Mutational analysis of a minibinder against a Collinsella DUF86 protein

The target was a DUF86 domain-containing protein from unclassified Collinsella.

Target sequence: MTEPEIEIFHQMLLRCDDIAGKLDYFDVDESLWQHSPYIRDSFLISVSQIGELVSKISPETCRRYFPDIEWQQIRGMRNIIVHVYANVDYDIVWDVVNEEAPKLKQTLLKNDDIRREYESTLVVEEDIEEDILGYFGALDPIVGDGADGRIPQDGNRP

Starting minibinder sequence: MSEELKEAFVETHTAFLDAKYELRKAAKKNGKNSEEVKELLKELDKAFKAFKKIFKKLLEAEEE

All structures and outcomes described here are computed predictions, with no measured affinities behind them.

The first round introduced F16R, L59D and E62M into the starting design, the initial template, and the variant ranked far worse. In the template, binder Phe16 lay against target Tyr135 and Phe136, binder Leu59 against target Phe26 and Ile39, and binder Glu62 hydrogen-bonded to the backbone of target Tyr38. The variant could not be placed reliably on the target. Putting charges at two hydrophobic contacts was a plausible cause, although the mutations were not separated.

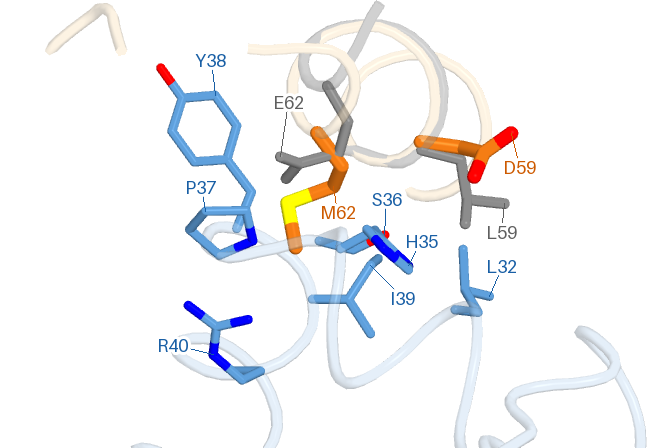
E62M and L59D laid onto the template's pose near target Leu32, Ser36, Tyr38 and Ile39, with old side chains in gray, new ones in orange and target residues in blue. Each close-up shows one of several predicted models, with close polar atoms joined by dashes; the text goes by what most predictions agree on, which may be fewer bonds.

In the second round, F51Y and K56E were predicted to be neutral, and the template stayed unchanged. Binder Tyr51 kept the phenylalanine's contacts with target Lys22, Phe26 and Tyr135 and added a hydrogen bond to that tyrosine. Binder Lys56 had only grazed target Phe26, and the glutamate made no lasting contact. Retaining the ring at position 51 probably preserved what mattered there.

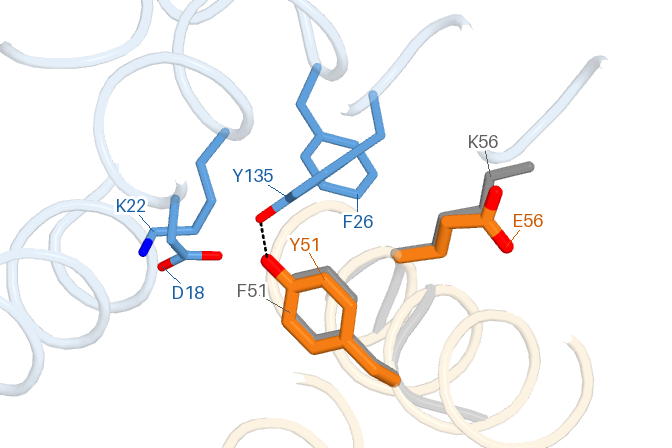
F51Y and K56E, with target Asp18, Lys22, Phe26 and Tyr135.

The pair R24Q and F55V was predicted to impair binding severely. Binder Arg24 had hydrogen-bonded to target His10, Thr121 and the backbone of Tyr118, while binder Phe55 had rested on target Lys22, Phe26 and Ile39. No dependable binding mode emerged for the variant. Glutamine lacks the reach of arginine and valine is much smaller than phenylalanine, so either loss could have been responsible.

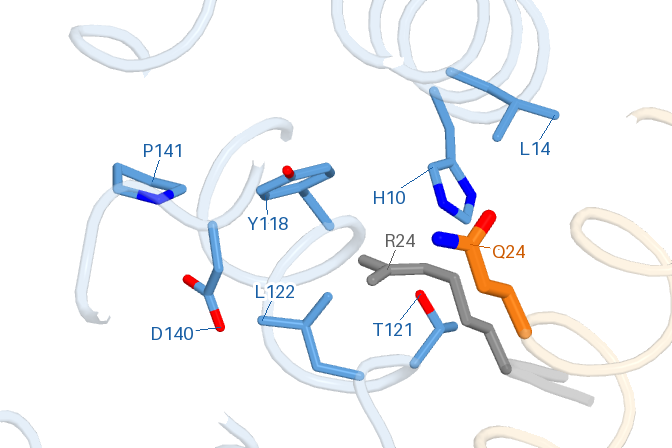
R24Q, with target His10, Leu14, Tyr118 and Thr121.

Combining F51K with F55L gave a design that was far inferior by the score. The two binder phenylalanines, a turn apart on the second helix, had jointly covered target Lys22 and Phe26, and without them the placement of the binder was uncertain. Lysine at position 51 would bring a like charge toward target Lys22, and leucine at 55 would cover less surface, which may together have undone this aromatic patch.

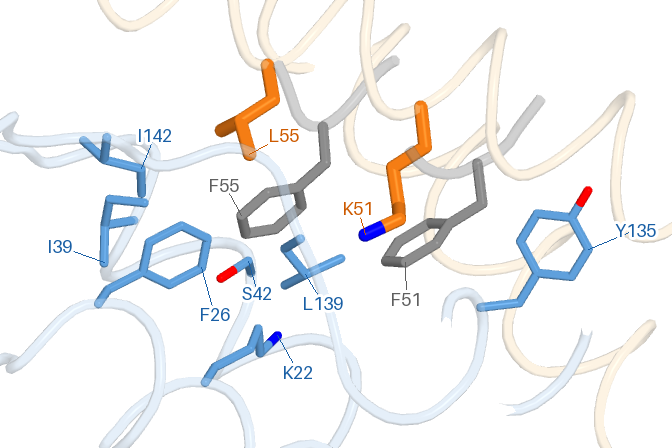
F51K and F55L, with target Lys22, Phe26, Ile39 and Tyr135.

The fifth round tested K20Q with R24V, and the result was expected to be a much weaker binder. Binder Lys20 had leaned on target Phe136, one turn from the hydrogen bonds of binder Arg24, which a valine side chain cannot make. The variant had no trustworthy pose. Both replacements of Arg24 had thus fared badly, suggesting that it was an anchor, though each came with another mutation.

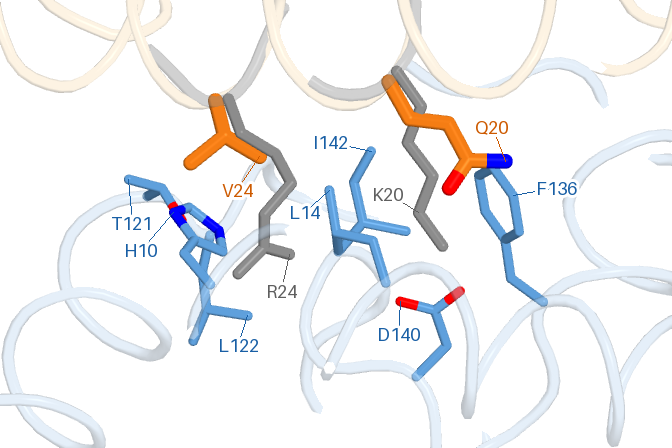
R24V and K20Q laid onto the template's pose near target His10, Leu14, Thr121 and Phe136.

Next came K20V and E64Q, which ranked better and were carried forward in a new template. Binder Val20 kept the contact with target Phe136 and also reached target Leu14, whereas binder position 64 had no steady partner before or after. The contacts therefore pointed to the valine, without isolating it: a compact nonpolar side chain should suit the space between a leucine and a phenylalanine better than a charged one.

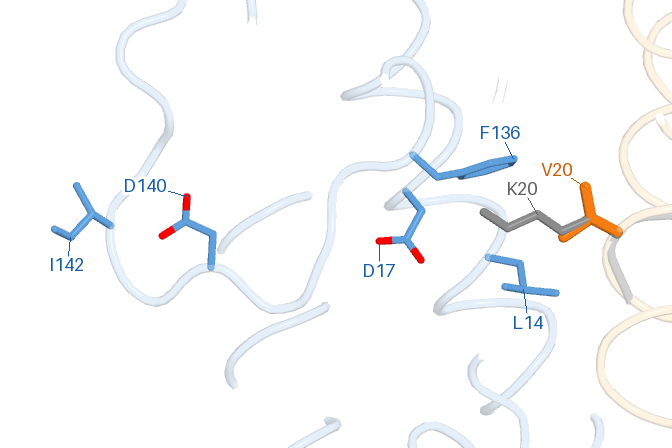
K20V, with target Leu14, Asp17 and Phe136.

On this template, M1F and K32Y were predicted to be strongly deleterious. Binder Met1 had touched target Tyr38 and hydrogen-bonded to it through its own backbone, while binder Lys32, in the loop between the helices, had only brushed target Val124, Glu126 and Asp127. The variant could not be positioned with confidence, and these peripheral contacts did not readily explain so large an effect.

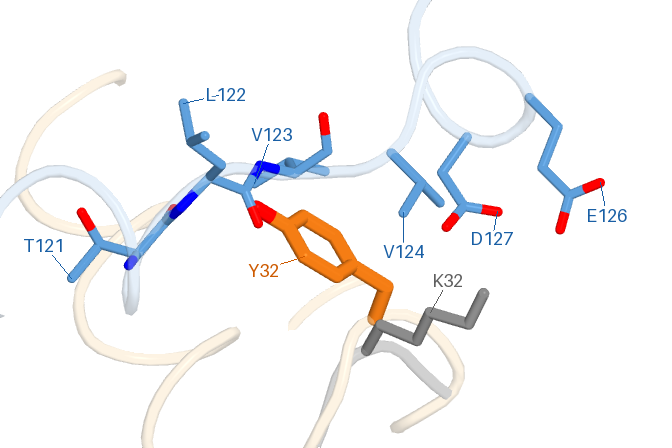
K32Y laid onto the template's pose near target Val123, Val124, Glu126 and Asp127.

The eighth round brought together K25Q, L44F and E63R, and the design ranked far worse. Binder Phe44 met target Ile132, as the leucine had. Binder Gln25 and Arg63, at positions previously without steady contacts, lightly touched target Glu7 and Leu32, respectively. The whole binder shifted, gaining contacts with target Lys22, Thr121 and Leu122 but losing others with target His10, Ile45 and Asp127. The larger ring at position 44 may have forced this movement.

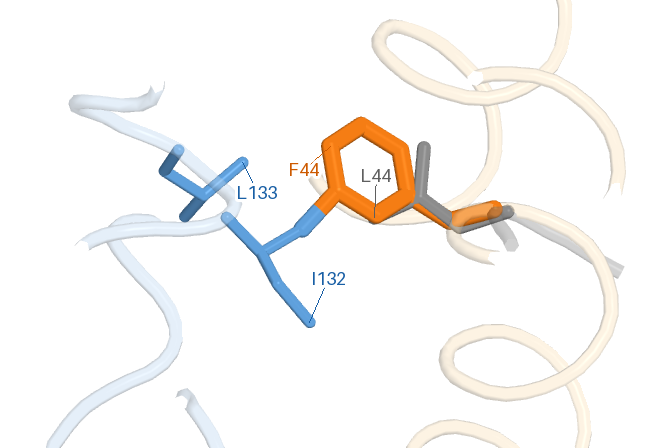
L44F, with target Ile132 and Leu133.

L17R and E63I were predicted to impair binding greatly. Binder Leu17 had lain across target Arg15 and Asp18; the arginine kept only the former contact, bringing two positive charges close together. Binder Val20 also lost target Leu14, while position 63 remained free of steady contacts. Repulsion from target Arg15 was the likeliest explanation, so the neighboring aspartate apparently did not make this a good site for a cation.

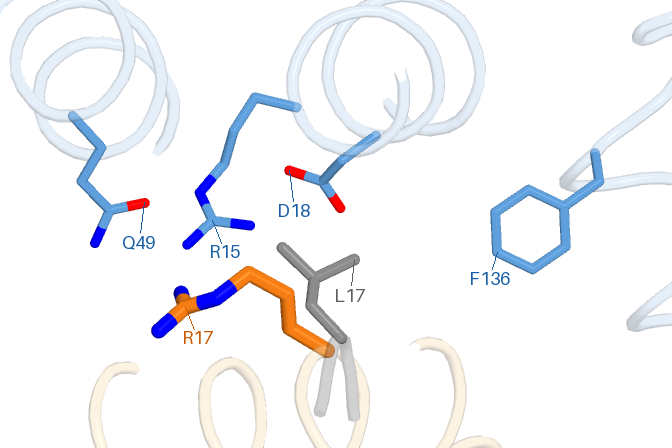
L17R, with target Arg15, Asp18, Gln49 and Phe136.

With M1V and K25Y, the tenth round produced a design far inferior by the score. Binder Val1 lost both the packing and the backbone hydrogen bond that methionine had made with target Tyr38, and binder Tyr25 added only a glancing contact with target Glu7. Losing that hold on target Tyr38 may have been the main cost.

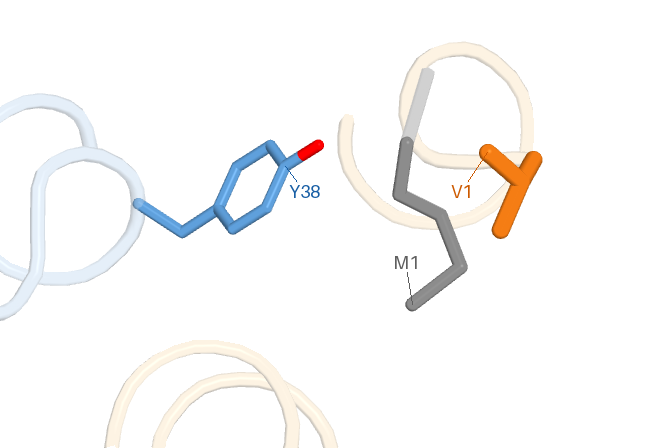
M1V, with target Tyr38.

The combination of K6F, L59V and E63R was predicted to improve binding and became the template. Binder Lys6 had formed a salt bridge with target Asp41, whereas Phe6 packed against target Tyr38, Asp41 and Ser42. Binder Arg63, unlike the glutamate before it, engaged the target, lying on Leu32 and hydrogen-bonding to the backbone of Phe26 and Asp27. Binder Val59 only skimmed target Phe26, Leu32 and Ile39, where leucine had packed, and binder Ser2 and Glu3 replaced Met1 against target Tyr38. The new ring and hydrogen bonds presumably outweighed the looser fit at position 59. Since E63R had also been present in the eighth round, it did not guarantee a gain.

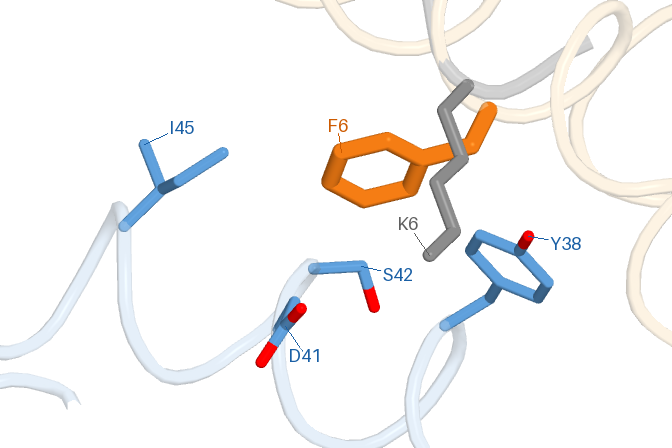
K6F, with the old binder laid onto the new pose near target Tyr38, Asp41, Ser42 and Ile45.

In the twelfth round, Y21W and K25Q were predicted to be beneficial, and both entered the template. Binder Tyr21 had hydrogen-bonded to target Glu7 and Gln11. Tryptophan gave up those bonds but covered target His10 as well as Glu7, Gln11 and Leu14. Binder Gln25 remained marginal, like the lysine it replaced, while binder Lys28 gained a salt bridge with target Glu7 and binder Ala27 settled against target Thr121. A broad ring seemed to suit this target helix, although the new salt bridge may also have contributed.

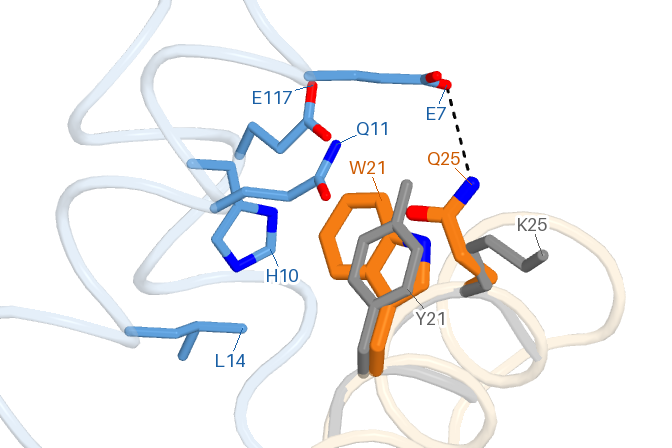
Y21W and K25Q, with target Glu7, His10, Gln11, Leu14 and Glu117.

The variant carrying F55W and L58F was expected to be a much weaker binder. Binder Trp55 had the same target partners as the phenylalanine, namely Lys22, Phe26, Ile39 and Ser42, and binder Phe58 reached target Tyr38 in addition to Ile39. However, binder Arg63 lost its hydrogen bond to the backbone of target Phe26, and binder Glu3 left target Tyr38. Enlarging two neighboring side chains may have crowded a site that was already filled.

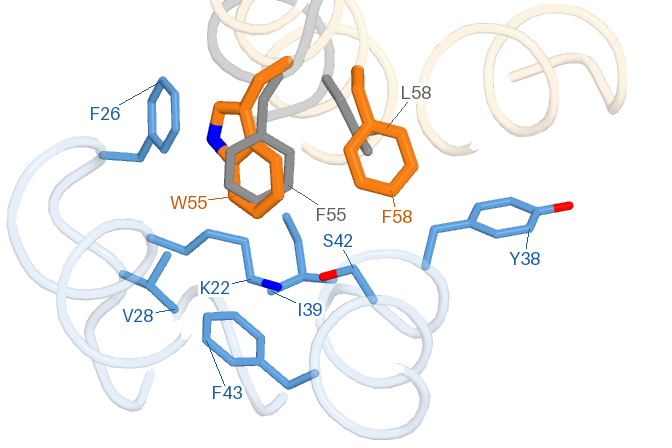
F55W and L58F, with target Lys22, Phe26, Tyr38, Ile39 and Ser42.

F6R together with L23F ranked worse than the template. Binder Arg6 retained target Tyr38 but lost the ring's contacts with target Asp41 and Ser42, and it formed no salt bridge with the aspartate. Binder Phe23 lay on target Val123 just as leucine had. Reduced packing at position 6 was a reasonable explanation, although binder Lys28 and Lys32 also lost contacts with target Thr121 and Ser120, respectively.

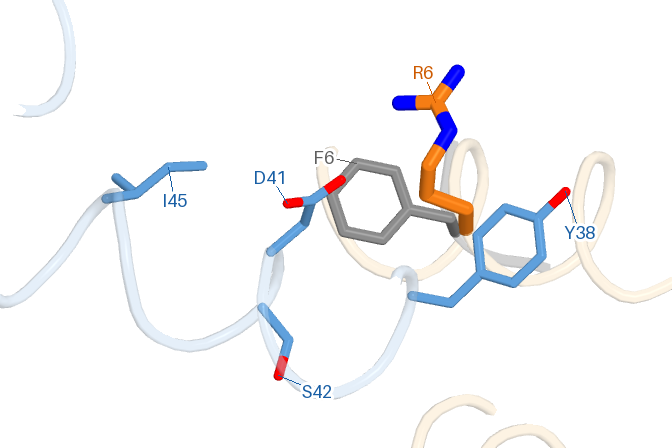
F6R, with target Tyr38, Asp41, Ser42 and Ile45.

The fifteenth round paired A27E with R63N, a change predicted to be deleterious. Binder Glu27 scarcely reached target Thr121, against which alanine had fitted. Binder Asn63 lost the arginine's hydrogen bonds to the backbone of target Phe26 and Asp27 and kept only a faint contact with target Leu32. Asparagine was probably too short for its site, and glutamate perhaps too large or polar for the other.

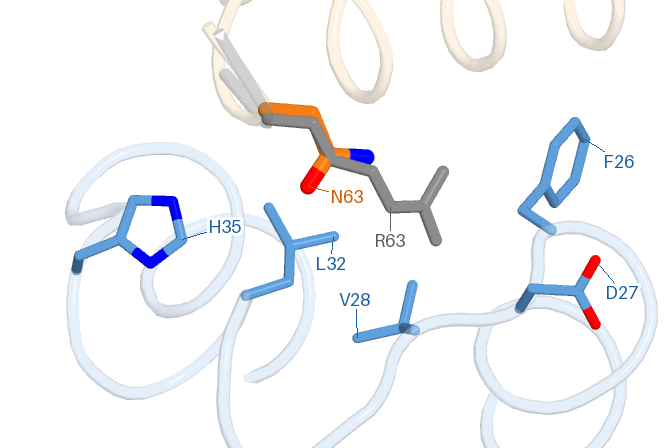
R63N, with target Phe26, Asp27 and Leu32.

Introducing L41E, F51L and F55L left the design far inferior by the score. Binder Glu41 lost the leucine's contact with target Ile128 and placed a negative charge beside target Glu125. Binder Leu51 withdrew from target Lys22 and Phe26 and hardly met Tyr135, while binder Leu55 no longer reached target Ile39 or Ser42. Charge repulsion and a thinner aromatic patch could both have contributed.

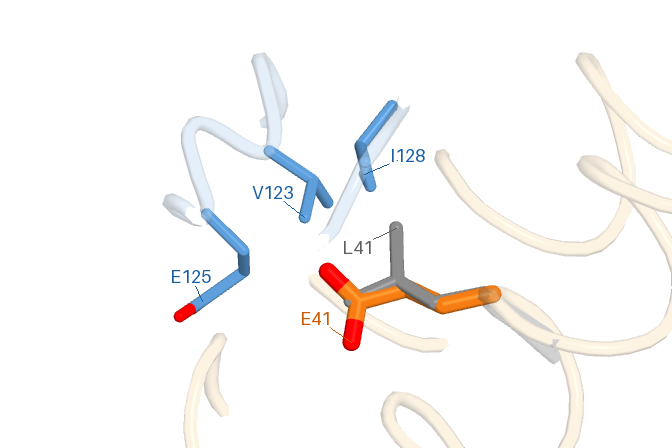
L41E, with target Val123, Glu125 and Ile128.

F16V, L41R and E62W were jointly predicted to impair binding. Binder Val16 kept target Phe136 but lost Tyr135, and binder Arg41 kept target Ile128 but lost Val123 and Glu125. Binder Trp62 spread over target His35 to Tyr38, at the expense of hydrogen bonds to target His35 and Ser36. Its added surface apparently did not make up for these losses.

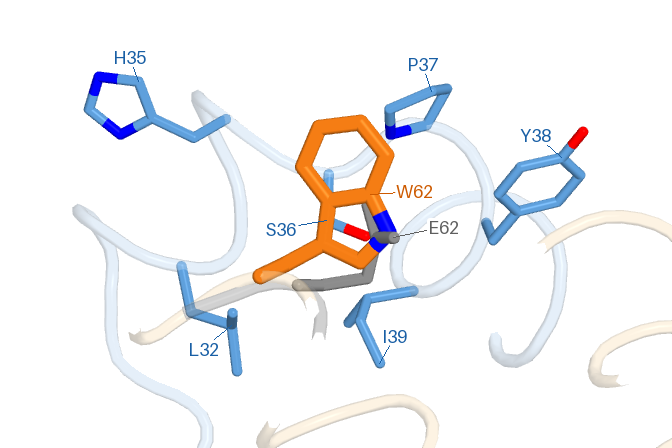
E62W, with target His35, Ser36, Pro37 and Tyr38.

In the eighteenth round, F16Y and K32A ranked about the same as the template and were not adopted. Binder Tyr16 stayed on target Tyr135 but left Phe136. Binder Ala32 lost the lysine's hydrogen bonds to the backbone of target Ser120 and Leu122. Elsewhere, binder His13 gained a hydrogen bond to target Lys22, and binder Lys49 a salt bridge with target Glu129. Either these gains offset the losses, or the lost contacts mattered little.

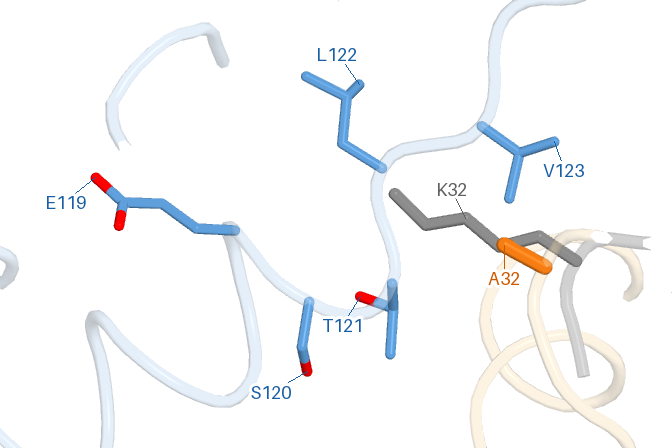
K32A, with target Ser120, Thr121, Leu122 and Val123.

The best design overall was the template from the twelfth round, carrying K6F, K20V, Y21W, K25Q, L59V, E63R and E64Q. It ranked far better than the starting design, and its interface was predicted with confidence.

Final minibinder sequence: MSEELFEAFVETHTAFLDAVWELRQAAKKNGKNSEEVKELLKELDKAFKAFKKIFKKLVEAERQ

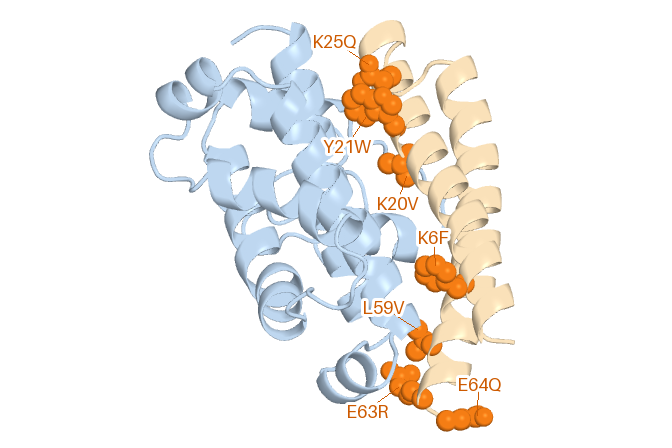
The whole final complex, with the target in pale blue, the binder in pale orange and side chains that differ from the start as orange spheres.

Taken together, the predictions favored a largely hydrophobic face across both binder helices, supported by polar anchors, although every preference was inferred from combined mutations. On the first helix, they favored phenylalanine at position 6 against target Tyr38 and Ser42, an aromatic ring at 16 against target Tyr135, valine at 20 between target Leu14 and Phe136, and tryptophan at 21 over target His10 and Gln11. On the second, they favored leucines at 41 and 44 against target Ile128 and Ile132, with phenylalanine or tyrosine at 51 and phenylalanine at 55 covering target Lys22 and Phe26. The likely polar anchors were binder Arg24, bonded to target His10, Tyr118 and Thr121, and binder Arg63, reaching the target backbone at Phe26 and Asp27.

The predictions disfavored designs that placed a positive charge at binder position 17 beside target Arg15, a negative charge at 41 beside target Glu125, or charges at the hydrophobic contacts of binder positions 16, 51 and 59. Designs with shorter replacements for the two anchoring arginines also ranked worse, as did those with extra bulk at 44 or 58. At binder position 55, every design with a smaller or larger side chain fell far behind, suggesting that the predictions rewarded a close fit to this target more than added hydrophobic bulk.